# Mutating a nanobody against a Streptomyces DUF5133 protein

The target, a DUF5133 domain-containing protein from Streptomyces: MLIPHPAILRGLVEEYEALMAHKGDGPDAGRRRELRVQDLAYTLCVSTGTREVEKALARARDLLTAAREPAGVA

The starting nanobody, numbered sequentially along its chain: QVQLQESGGGLVQAGGSLRLSCAASGSISDLMFVGWYRQAPGKLRELVAAITGRGSTNYADSVKGRFTISRDNAKNTVYLQMNSLKAEDTAVYYCNAKSFKDFEIHDYWGQGTQVTVSS

In silico complex, binder last:
């Protein structure tokens, strides 16, 4: 399984979280937003090898944390 | 499947407080969000407050500063603390949650709990 470049993975997480934090929309939100959330959840699950979006997000954050750490002292 | 059970509704004087609880039959850490909706007679159901899996919160403008949503992952319960209650808050309050599991959205609703605010 190929993991996306960290910048791409970060963008997916950030967009998902921004849509989820959208004020006042709940289940009655527009279908375009709902479909985008579902698409992001799908992509996050595929990209992290998970079947639940909350587990996908946890794994993505772990991967992004590892990608930001130095490779070691040169 | 997740089952949601509301409690804590009842009759309260204006200016008083109530705390609603929504107990889930499964882990709430697996839910995309959990929220509270309310519906007064003859009105459309409206979002009151929601909390996401990351803890981000949203509130209807009419309840900001008076209501606080919170969660306890160990008890699989979401709370709505309602302070400074007004007659306009009288409604049936429903707990709602969504999850994304096995590449599908799952939507869950509780049965509702009545909140009545008397003058």

All structures and binding outcomes here were predicted by computer, and none was measured in the lab.

## Trial 1: D30N/R54W/D102W

The binder's D30 (CDR1), R54 (CDR2) and D102 (CDR3) formed salt bridges with the target's K55, E17 and R51, respectively. The variant was predicted to bind far worse and had no reliable placement on the target. Neutralizing all these charges may have cost too much, though no single mutation could be blamed.

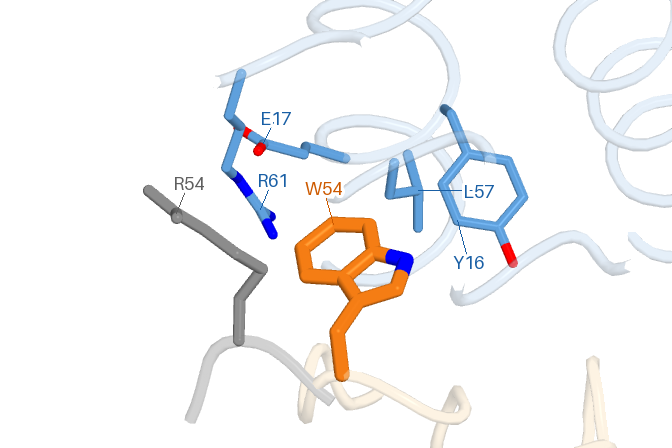
R54W near Y16, E17, L57 and R61, with the old side chain gray, the new one orange and target residues blue. Here and below, any dashes link polar atoms that lie close in one sampled model; a bond that most other predictions lack is treated as absent in the text.

## Trial 2: K98R

In CDR3, K98 only grazed the target's P27 and E34. Predicted affinity improved, making this the best design so far. R98 formed a salt bridge with E34, probably helped by arginine's longer reach.

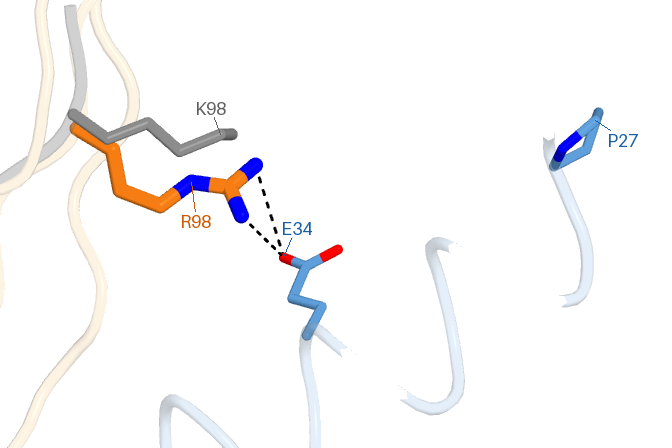
K98R with the target's P27 and E34.

## Trial 3: M32Y

M32 in CDR1 rested against the target's Y16 and M20. The variant was modelled as binding far less tightly than the best design so far. It had no dependable pose, leaving unclear why tyrosine fared badly in this particular sequence.

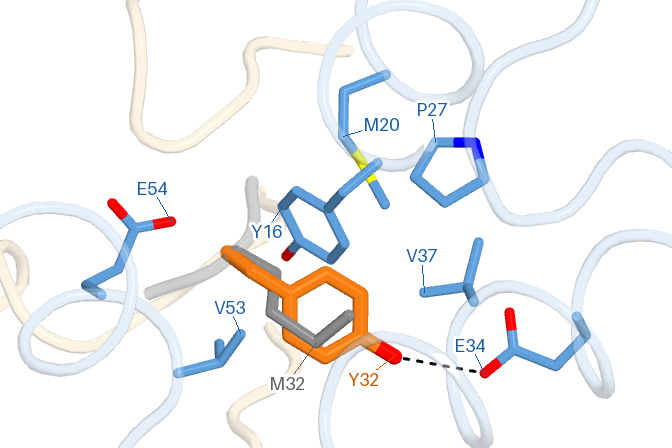
M32Y among target residues including Y16, M20, V37 and V53.

## Trial 4: M32E/F33Y/N58Q

M32 touched the target's Y16 and M20, neighboring F33 touched M20 and K23, and N58 in CDR2 met K23. Predicted binding was far worse, with no credible complex. Placing glutamate's charge against a greasy patch was one plausible cause.

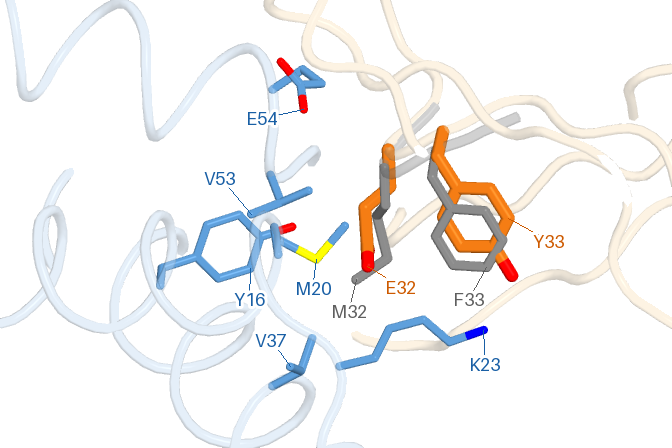
M32E and F33Y near the target's Y16, M20 and K23.

## Trial 5: F33E/G53S/E104R

F33 lay against the target's M20 and K23, G53 in CDR2 brushed E54, and E104 in CDR3 made no lasting contact. Computed affinity improved, and all three mutations were carried forward.

The binder's E33 stayed against M20 and added a salt bridge with K23, while S53 hydrogen-bonded to the target's E54. R104 still had no steady partner. Elsewhere, the binder's S56 reached A21 and its F103 lost V46. The new polar pairings could explain the gain, but neither was tested alone.

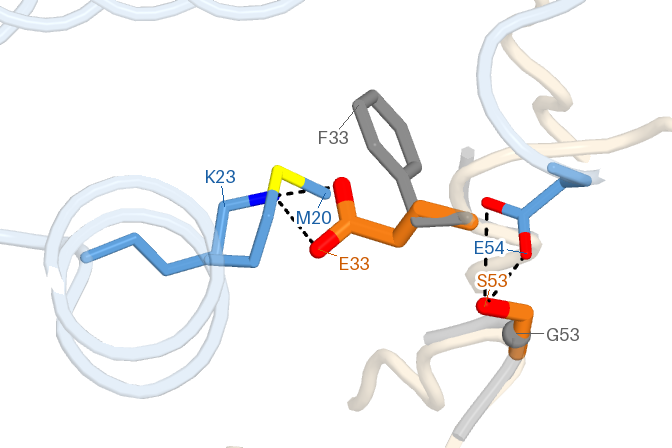
F33E and G53S with the target's M20, K23 and E54.

## Trial 6: M32L/R54T/F100Y

M32 touched the target's Y16 and M20, and R54 paired with E17 while lying against R61. F100 in CDR3 nestled among A41, Y42, C45 and V53. The variant was predicted to bind far less tightly, and its position was uncertain. Losing the salt bridge or pushing a hydroxyl into a largely nonpolar pocket could each have hurt.

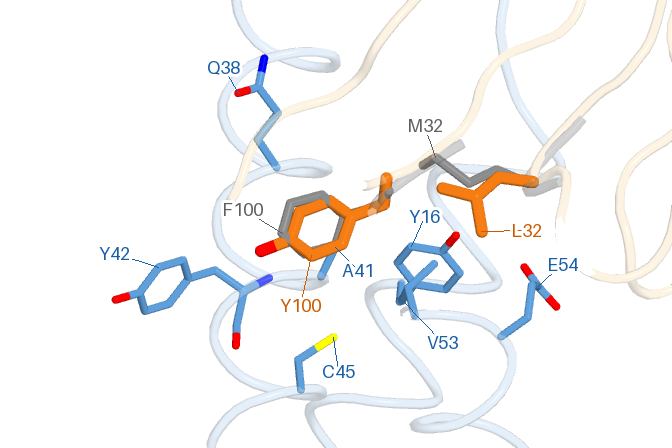
F100Y and M32L laid onto the earlier design's pose, near the target's Y16, Y42, C45 and V53.

## Trial 7: R54E/I105A

R54 bridged to the target's E17, and I105 in CDR3 leaned on Q38. The variant was expected to bind far worse, and no trustworthy pose emerged. Glutamate would likely repel E17, while alanine offered Q38 less surface.

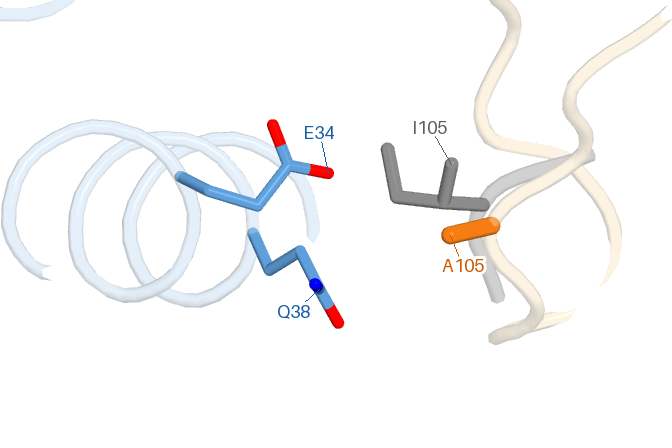
I105A laid onto the earlier design's pose, with the target's E34 and Q38.

## Trial 8: S29N/F100L/F103M

S29 in CDR1 skimmed the target's E54. F100 and F103 shared Y42 and C45, with F103 also reaching R51. Predicted affinity fell sharply, and the binder had no reliable placement. Both CDR3 replacements were hydrophobic, so the size and flatness of the lost rings may have mattered.

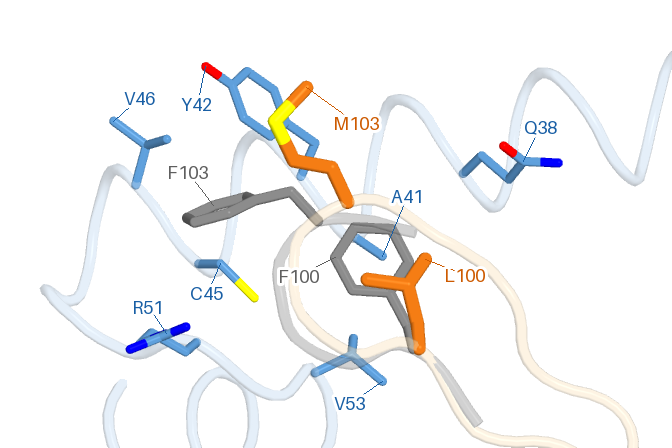
F100L and F103M near the target's A41, Y42, C45 and R51.

## Trial 9: R54V/S56D/F103L

R54 paired with the target's E17, S56 in CDR2 touched A21, and F103 covered Y42, C45 and R51. Modelled binding was much weaker than for the best design so far, with no convincing pose. The lost salt bridge and the lost ring were both suspects, as was the new charge beside A21.

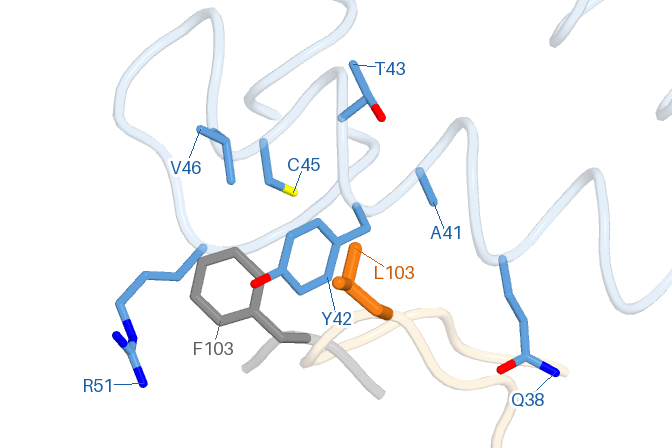
F103L laid onto the earlier design's pose, near the target's Y42, C45 and R51.

## Trial 10: E33D/R54E

The binder's E33 and R54 formed salt bridges with the target's K23 and E17, respectively. The variant was predicted to bind far worse and could not be placed with confidence. Aspartate may have been too short, and glutamate at 54 again risked repelling E17.

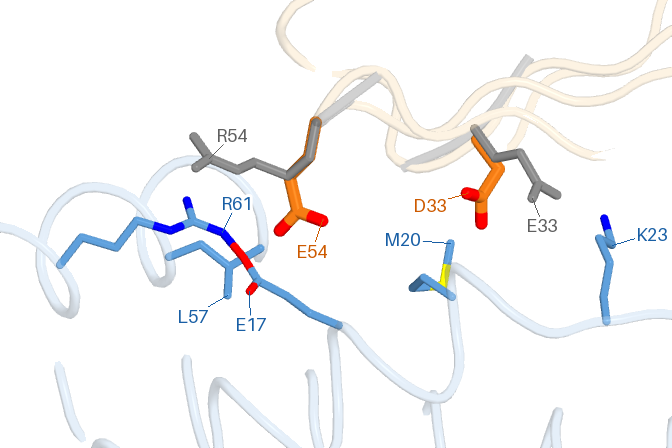
E33D and R54E laid onto the earlier design's pose, near the target's E17, K23 and R61.

## Trial 11: S56L/K101Y/F103M

S56 touched the target's A21, K101 in CDR3 formed a salt bridge with E52, and F103 rested on Y42, C45 and R51. Computed affinity dropped steeply, leaving no dependable complex. Giving up a charge and a ring together may have loosened CDR3.

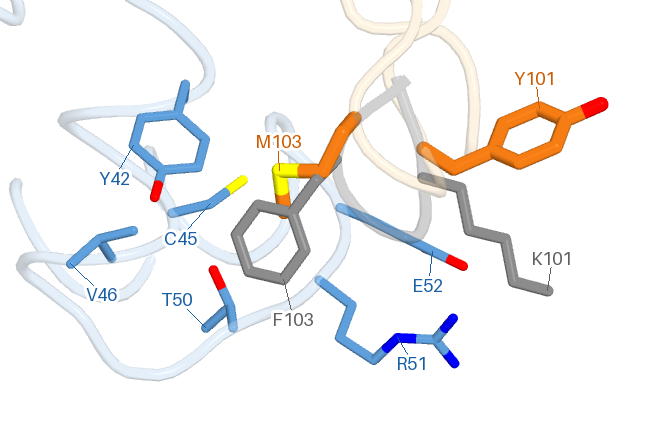
F103M and K101Y near the target's Y42, C45, R51 and E52.

## Trial 12: R54E/S56M/K101Q

R54 and K101 paired with the target's E17 and E52, while S56 sat against A21. The variant was predicted to bind far less tightly, without a settled pose. Removing positive charges that faced target glutamates was a likely cause.

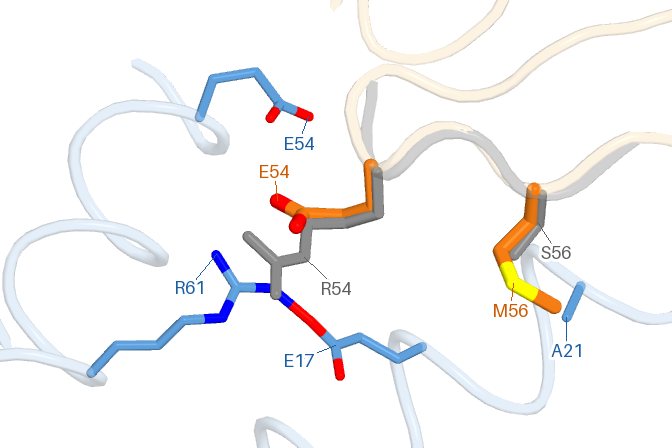
R54E and S56M laid onto the earlier design's pose, near the target's E17, A21 and R61.

## Trial 13: D30G

D30 formed a salt bridge with the target's K55 but also sat near the negative E52. The variant was predicted to bind about as well and was not kept. G30 merely grazed the target's E54. Losing an attraction and a repulsion together may have evened out.

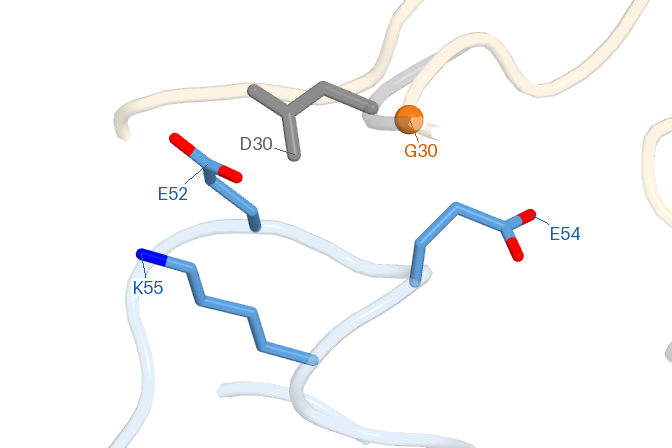
D30G with the target's E52, E54 and K55.

## Trial 14: I105V

I105 leaned on the target's Q38. Predicted affinity was essentially unaltered, and isoleucine stayed. Valine still reached Q38, suggesting that a slightly smaller branched side chain sufficed.

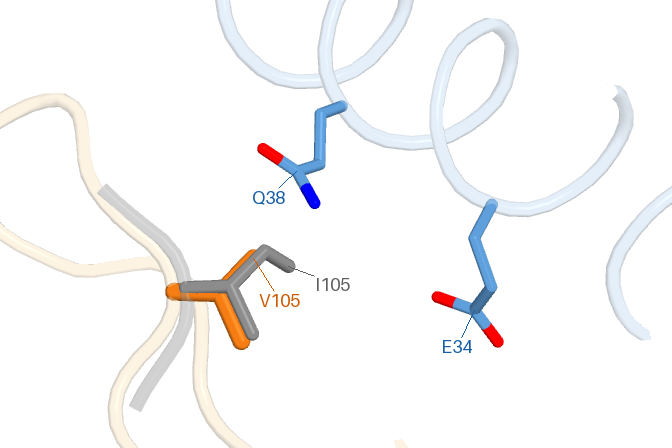
I105V with the target's E34 and Q38.

## Trial 15: M32Y/T52S

M32 touched the target's Y16 and M20, and T52 in CDR2 also met M20. The variant was modelled as binding more tightly and became the best design so far.

Y32 left Y16 and lay against the target's M20, V37 and V53, while S52 kept M20. The binder's E33 now bridged to the target's R33, N58 hydrogen-bonded to the M20 backbone, and D30 touched E52. The D30–K55 and R98–E34 salt bridges disappeared.

M32Y alone had fared badly in trial 3, so its effect apparently depended on context. The smaller S52 may have made room, or the mutations from trial 5 may have helped.

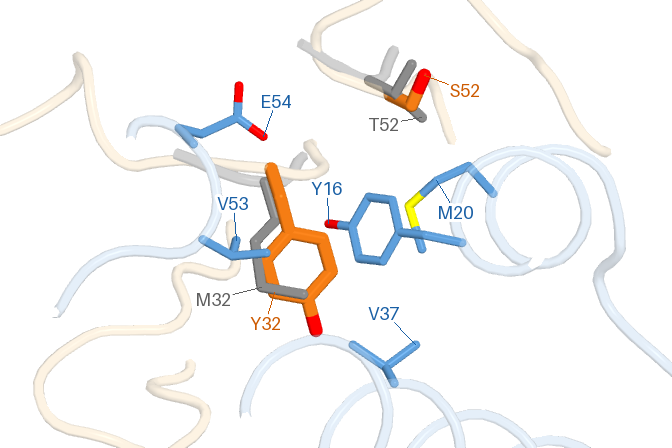
M32Y and T52S near the target's Y16, M20, V37 and V53.

## Trial 16: S52V/R104T

The binder's S52 touched the target's M20, and R104 only brushed Q38. The variant was predicted to bind far worse, in a different pose. V52 had no steady contact, and T104 grazed the target's R51 and E52. Branched valine may have crowded Y32, but the contacts did not establish which mutation moved the binder.

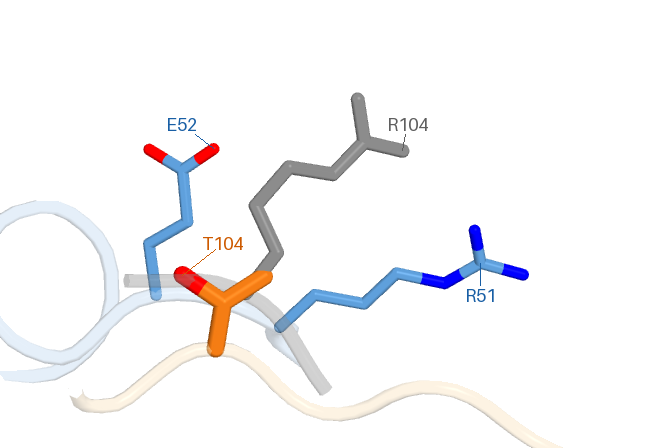
R104T with the old binder laid onto the new pose, beside the target's R51 and E52.

## The final design

The best design came from trial 15 and carried M32Y/F33E/T52S/G53S/K98R/E104R. It was predicted to bind far better than the starting nanobody, with a confidently modelled interface.

Its sequence: QVQLQESGGGLVQAGGSLRLSCAASGSISDLYEVGWYRQAPGKLRELVAAISSRGSTNYADSVKGRFTISRDNAKNTVYLQMNSLKAEDTAVYYCNARSFKDFRIHDYWGQGTQVTVSS

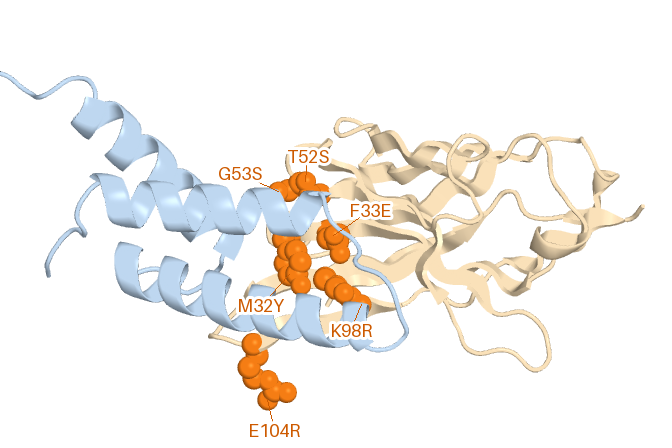
The final complex, with the target pale blue, the binder pale orange and side chains that differ from the start as orange spheres.

## What this target wants from a binder

The predictions favor phenylalanines at binder positions 100 and 103, against the target's Y42 and C45. Backbone hydrogen bonds from F100 to V53 and from D102 to R51 help locate that loop. At 105, either isoleucine or valine can cover Q38.

Around the target's M20, they favor tyrosine at binder position 32 together with a small serine at 52, in a design that already has glutamate at 33 and serine at 53. Those last two supply partners for the target's R33 and E54.

They also favor keeping the binder's R54 opposite E17, D102 opposite R51 and K101 beside E52. Arginine at 98 helped when introduced, although its salt bridge did not last, and D30 appeared dispensable when tested.

The changes to avoid are replacing R54, altering either CDR3 phenylalanine and stripping several salt bridges at once. Every such variant was predicted to bind far worse, but each carried multiple mutations, so the cost of any single one remains an inference.